Redesigning a nanobody against an actinomycete DUF7352 protein

The starting design was a 126-residue nanobody modelled against a DUF7352 domain-containing protein from Actinomycetes. Both the structures and the effects on binding described here came from computer prediction, not experiment.

Target sequence: MSEIYRYEVPVDDQWHRIELRGEVLHVATRSVNKVELWAVHHADRLALVWDFRVYGTGHPLPADVYHVGTALTGPYVRHLMRRAAS

Starting nanobody: QVQLVESGGGLVQAGGSLRLSCAASGNTFSDNLAGWYRQTPGSQRELVATILGLTTDYAGNTNYVDSVKGRFTISGDNAKNTVYLQMSSLKPEDTAVYYCNLEVPSEEDYVNYWYWGQGTQVTVSS

Predicted complex (target, then binder):
Amino acid sequence: MSEIYRYEVPVDDQWHRIELRGEVLHVATRSVNKVELWAVHHADRLALVWDFRVYGTGHPLPADVYHVGTALTGPYVRHLMRRAAS
Amino acid sequence: QVQLVESGGGLVQAGGSLRLSCAASGNTFSDNLAGWYRQTPGSQRELVATILGLTTDYAGNTNYVDSVKGRFTISGDNAKNTVYLQMSSLKPEDTAVYYCNLEVPSEEDYVNYWYWGQGTQVTVSS
Repeated sequence: MSEIYRYEVPVDDQWHRIELRGEVLHVATRSVNKVELWAVHHADRLALVWDFRVYGTGHPLPADVYHVGTALTGPYVRHLMRRAAS
Repeated sequence: QVQLVESGGGLVQAGGSLRLSCAASGNTFSDNLAGWYRQTPGSQRELVATILGLTTDYAGNTNYVDSVKGRFTISGDNAKNTVYLQMSSLKPEDTAVYYCNLEVPSEEDYVNYWYWGQGTQVTVSS
């Protein structure tokens, strides 16, 4: 039916492709090296393919990116951004 | 303004060892997040190892990608303001340009400064 899946995005200044079948619920970190996101997985929905990338505060953003969530590990602030996969 | 300079790359036979060094100017690795990343042509850059704070060698402050665990060791020397990557049991798959990274969160302007070195080539022959 539906479940909550967890995904990871490394902190490496690059875009990472993830298929989702539902909405993002939360973004957090438990390690300085990666950002985690949880999303609903609806088995009966079509997958949407997104690119995700972690940005730091003050970093320039390209056009057509959208905020997913912001997470902190101490002073290390991680802004998770997404764009439609090409 | 921080500058990172990598050194220690080169050509080595499989099974061999290299030590990469990354020296910082203008800021210190102490209390900051430092790391090594690598990239091959046509692929995305991948994390190799990170270390939080150079004054300690306790295991909770380091992280490694699975493919290098047990073979690579990240460490630092605060007196020299330098972070190292000791690479052992090298495989042809480790051939890449290796980049040093330093992240400095500023409490003054709240910017997360990410500094990257220019890279050093490591080539592992079979």

Residues are numbered sequentially along each chain, not by an antibody scheme. The nanobody's L33 (CDR1), L52 (CDR2), and E103 and P105 (CDR3) gathered around target Y76. Further along CDR3, N112 hydrogen-bonded to target T57 and H59, and W114 lay against target V11, D13, V54, Y55 and H59. Framework residues Y37, Q44, R45 and W116 met the target loop from V11 to W15, while L47, T50 and N63 met target N33. Every replacement below was in the nanobody, and each mutant was made from, and compared with, the best design so far.

The first mutant combined D to A at position 31, N to T at 32 and L to G at 33, and was predicted to diminish binding sharply. It could not be placed reliably on the target. Of these CDR1 residues, only L33 had made substantial contact, with target V32 and Y76, so losing its side chain was the likeliest cause.

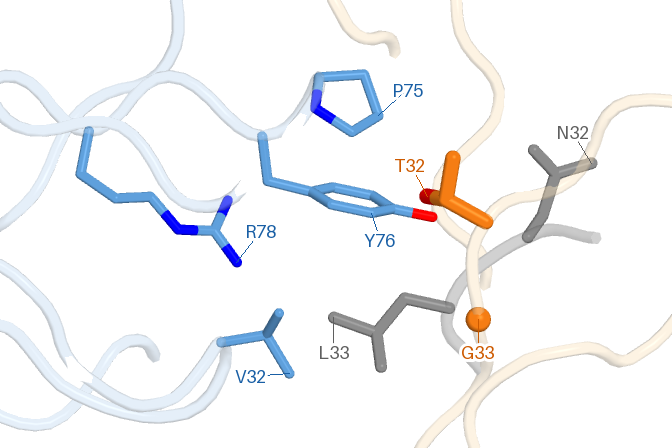
L to G at 33 and N to T at 32, overlaid on the earlier pose near target V32 and Y76, with old side chains gray, new ones orange and target residues blue. These views use one predicted model apiece and draw its polar contacts as dashes; only those that persist from model to model count as bonds in the text.

E to L at position 103 with V to A at 111 gave a large predicted loss and no dependable pose. Leucine could not reproduce the salt bridge from E103 to target R78, and alanine offered less surface to target G58.

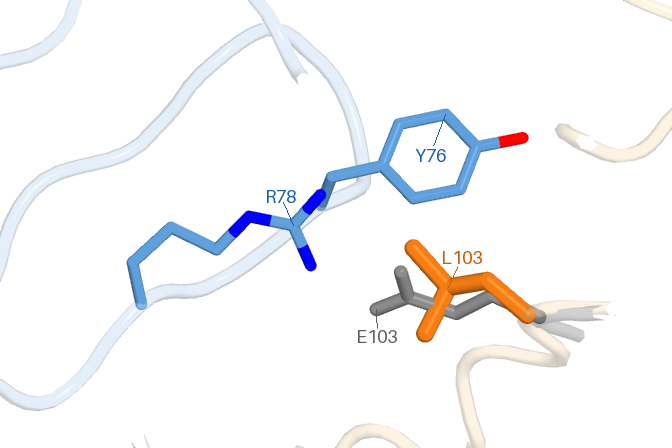
E to L at 103, overlaid on the earlier pose beside target Y76 and R78.

T to V at position 50, E to R at 103 and Y to I at 110 were predicted to be very harmful, and the placement was uncertain. Valine lacked the hydroxyl that had bonded to target N33, and arginine may have been repelled by target R78.

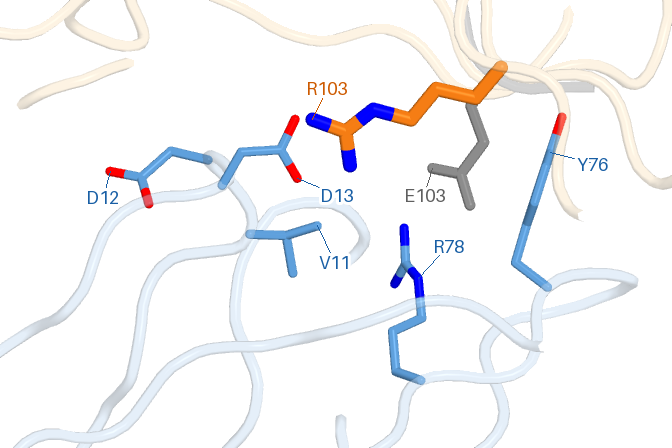
E to R at 103, with target D12, D13, Y76 and R78.

P to M at position 105 with W to N at 114 was predicted to destabilize the complex severely, leaving no trustworthy pose. Proline had rested against target P75 and Y76, and a small amide was unlikely to cover the broad patch beneath tryptophan.

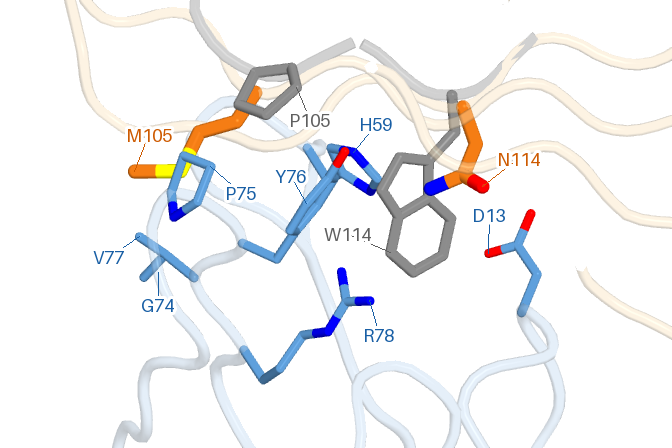
W to N at 114 and P to M at 105, overlaid on the earlier pose near target D13, H59, P75 and Y76.

L to D at position 52, E to Q at 103 and N to E at 112 were predicted to boost binding, and became part of the best design so far. D52 only grazed the target, and Q103 traded the salt bridge with target R78 for a hydrogen bond. E112 kept its backbone bonds to target T57 and H59 while reaching Y76, the V77 backbone and R78. The salt bridge had thus moved to position 112, a plausible source of the gain.

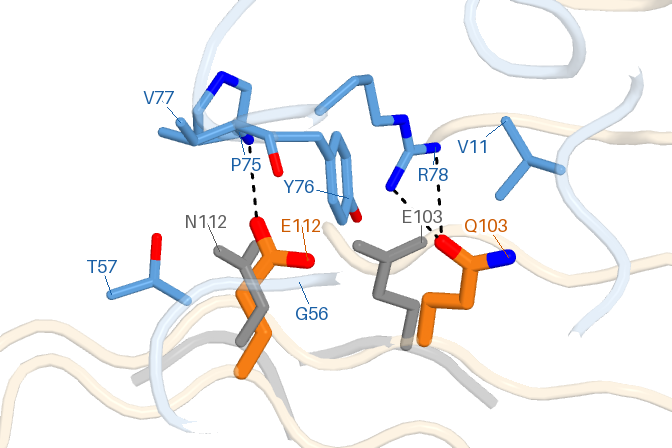
N to E at 112 and E to Q at 103, with target T57, Y76, V77 and R78.

E to R at position 107 with Y to G at 110 brought a predicted gain, and both were kept. Position 107 made no lasting contact before or after, and 110 merely brushed target T57, so the contacts did not explain the result.

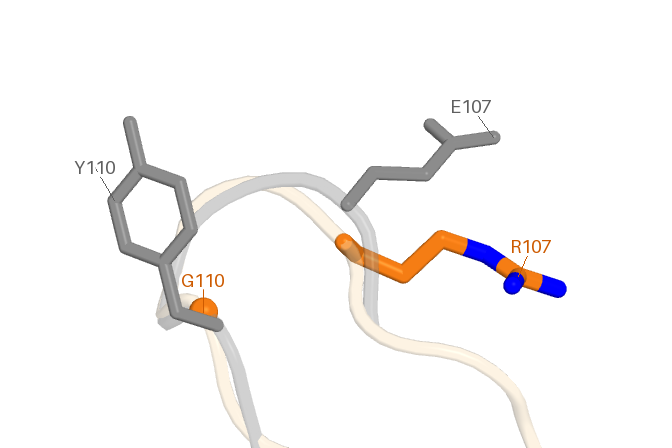
Y to G at 110 and E to R at 107, with no target residue near enough to draw.

N to K at position 32, L to S at 33 and D to N at 52 made a much poorer predicted binder. S33 still met target V32 and Y76, but with less nonpolar surface. N52 touched V32 and lacked the hydrogen bond to Y76 that D52 had by then formed.

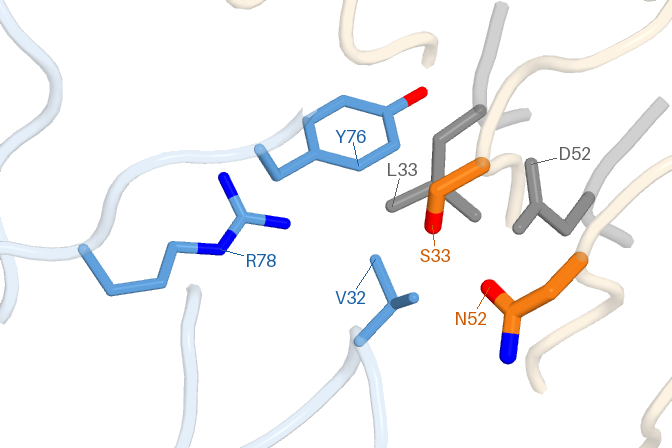
L to S at 33 and D to N at 52, with target V32, Y76 and R78.

L to S at position 33, T to A at 55 and Y to S at 58 were predicted to diminish binding. S33 held on to target Y76 but lost V32. Neither CDR2 position had a persistent contact, which pointed to the missing leucine.

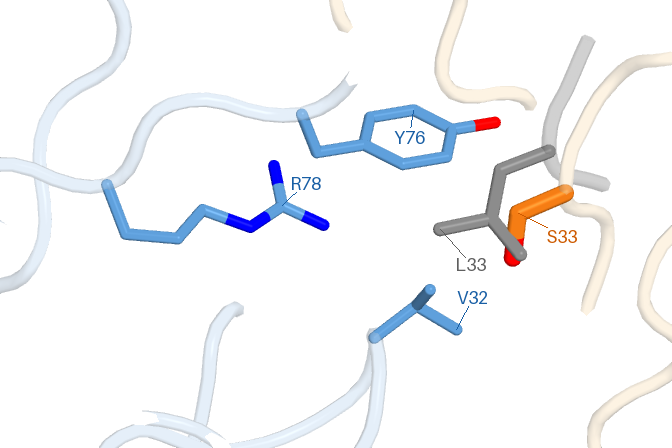
L to S at 33, with target V32, Y76 and R78.

G to Q at position 110, E to V at 112 and W to Q at 114 produced a steep predicted loss, with no reliable placement. Valine had no polar group to bond with the target V77 backbone, and glutamine lacked tryptophan's broad ring.

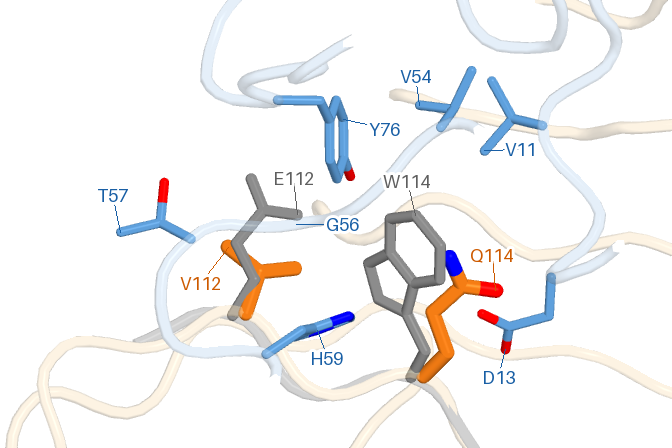
E to V at 112 and W to Q at 114, overlaid on the earlier pose near target V11, V54, T57 and H59.

D to F at position 52, T to D at 56 and V to R at 111 were predicted to stabilize the complex, and were carried forward. F52 exchanged a hydrogen bond to target Y76 for contact with V32, P75 and Y76, a largely nonpolar patch suited to an aromatic ring. That was the likeliest benefit, since D56 stayed off the target and R111 lay against target G58 as valine had. Q103 and E112 also gained contacts with target Y76.

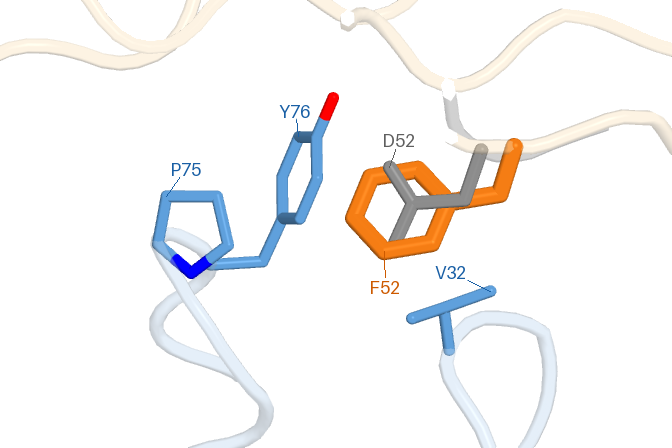
D to F at 52, with target V32, P75 and Y76.

L to R at position 33, P to G at 105 and E to D at 112 were predicted to be strongly harmful. R33 made new hydrogen bonds but brought positive charge near target R78. G105 nearly lost touch with target P75 and Y76, and the shorter D112 reached neither Y76 nor R78. Framework hydrogen bonds to target V11 and W15 also disappeared.

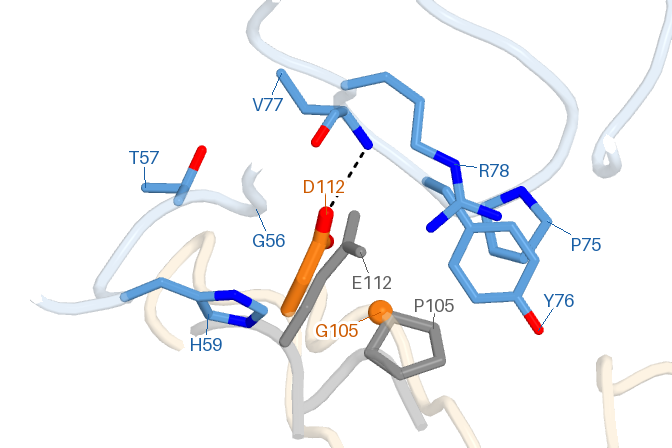
E to D at 112 and P to G at 105, with target T57, P75, Y76 and R78.

With T to V at position 50, P to S at 105 and E to P at 112, predicted binding fell greatly and the pose was unresolved. Proline has neither a backbone NH nor a charge, so it probably disrupted the bonds E112 had made with target T57, H59 and R78. Valine again removed the hydroxyl facing target N33.

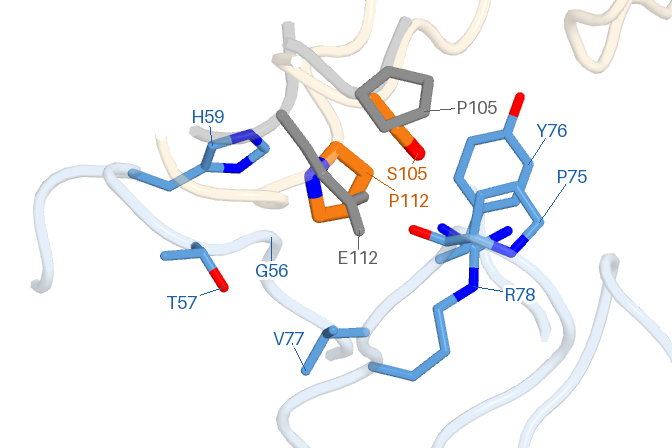
E to P at 112 and P to S at 105, overlaid on the earlier pose near target T57, H59, P75 and R78.

L to P at position 33, F to K at 52 and P to V at 105 yielded a far poorer predicted binder with no credible placement. All three original residues had touched target Y76. Proline may have disturbed the backbone bond to it, while lysine put a charge by a nonpolar patch.

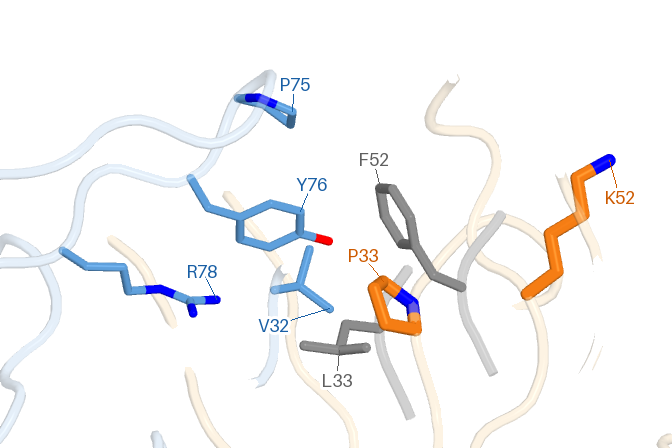
L to P at 33 and F to K at 52, with target V32, P75 and Y76.

F to H at position 52, P to Y at 105 and W to R at 114 were predicted to destabilize the complex greatly. Y105 kept proline's partners, but H52 retained only target V32. R114 formed a salt bridge with target D13, yet left Y55 and G56 and approached the like-charged R78. The new ion pair apparently could not offset these costs.

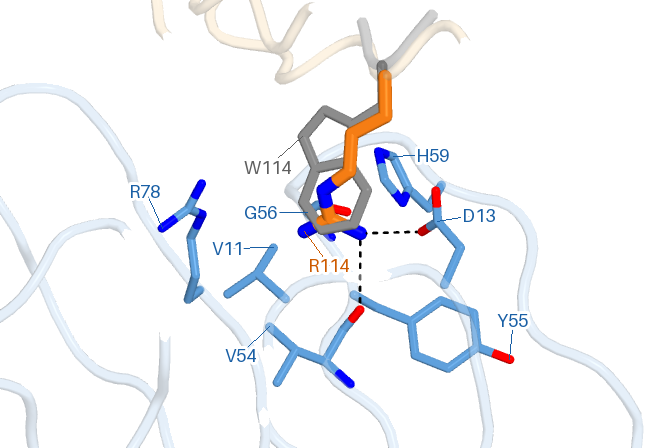
W to R at 114, with target D13, V54, Y55, H59 and R78.

L to E at position 33 with V to M at 104 led to a predicted loss. Both positions kept their partners, so the contacts explained little, although a carboxylate probably suited target V32 and Y76 less than leucine did. Framework contacts with target N33 and D13 also thinned.

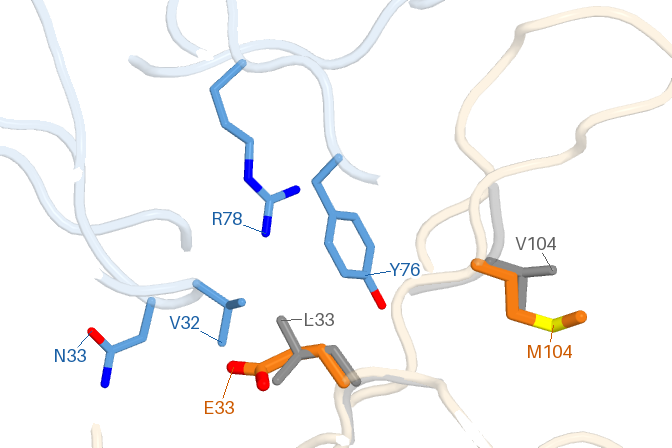
L to E at 33 and V to M at 104, with target V32, N33 and Y76.

N to G at position 32, T to S at 50 and R to I at 111 were predicted to be harmless but no real improvement, and were not kept. Serine preserved the hydrogen bond to target N33, isoleucine still met target G58, and position 32 remained peripheral.

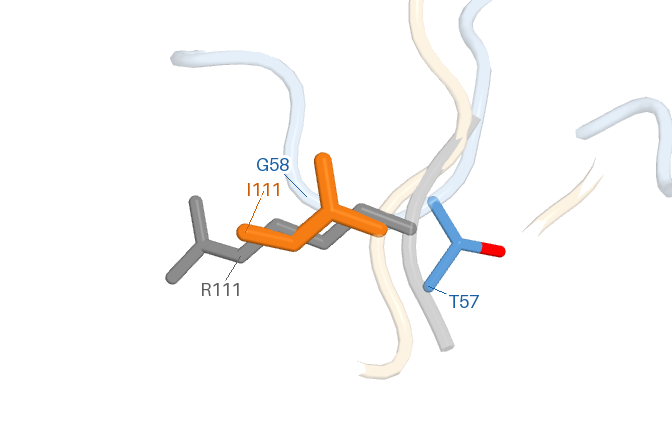
R to I at 111, with target T57 and G58.

L to V at position 33 with W to H at 114 was predicted to diminish binding heavily. V33 kept leucine's partners, but H114 touched only target H59, and framework contacts with target V11, D12 and Q14 were lost. The smaller ring seemed unable to fill tryptophan's place.

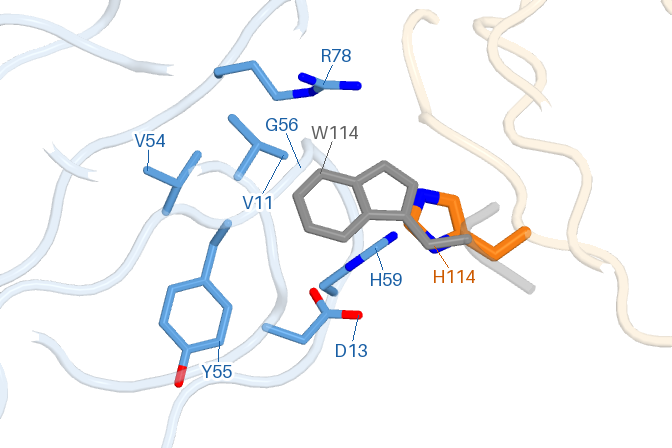
W to H at 114, with target V11, D13, V54, Y55 and H59.

L to Y at position 33, P to L at 105 and E to G at 112 caused a large predicted loss and could not be positioned with confidence. Glycine removed the salt bridge to target R78, and the bulkier residues may have crowded target Y76.

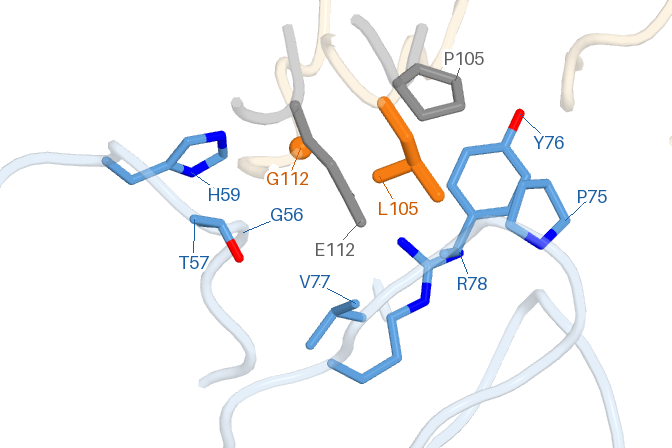
E to G at 112 and P to L at 105, overlaid on the earlier pose near target P75, Y76 and R78.

The best design overall was the tenth mutant, carrying F52, D56, Q103, R107, G110, R111 and E112. It was a far better predicted binder than the start, though its modelled interface was only moderately confident.

Final nanobody: QVQLVESGGGLVQAGGSLRLSCAASGNTFSDNLAGWYRQTPGSQRELVATIFGLTDDYAGNTNYVDSVKGRFTISGDNAKNTVYLQMSSLKPEDTAVYYCNLQVPSREDGREYWYWGQGTQVTVSS

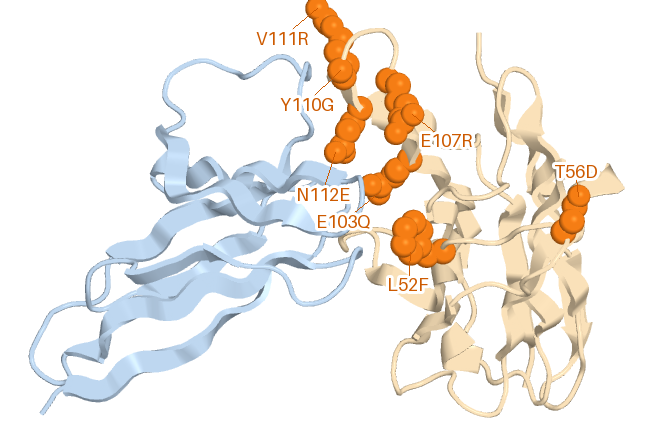
The final complex, with the target pale blue, the nanobody pale orange and side chains differing from the start as orange spheres.

Because replacements always came in groups, the lessons for single positions are inferences. The predictions favored surrounding target V32, P75 and Y76 with nonpolar side chains: leucine at nanobody position 33, phenylalanine at 52 and proline at 105. They favored tryptophan at 114 across target V11, V54, Y55 and H59. Every mutant that replaced L33, P105 or W114 was a poorer predicted binder.

For polar contacts, the predictions favored glutamate at 112, long enough to reach target R78 while its backbone bonded to T57 and H59, with glutamine at 103 also engaging R78. They favored a hydroxyl at 50 for target N33 and intact framework contacts along target V11 to W15, while position 111 accepted valine, arginine or isoleucine. They disfavored positive charge near target R78, a shorter acid or a nonpolar residue at 112, and any smaller substitute for W114.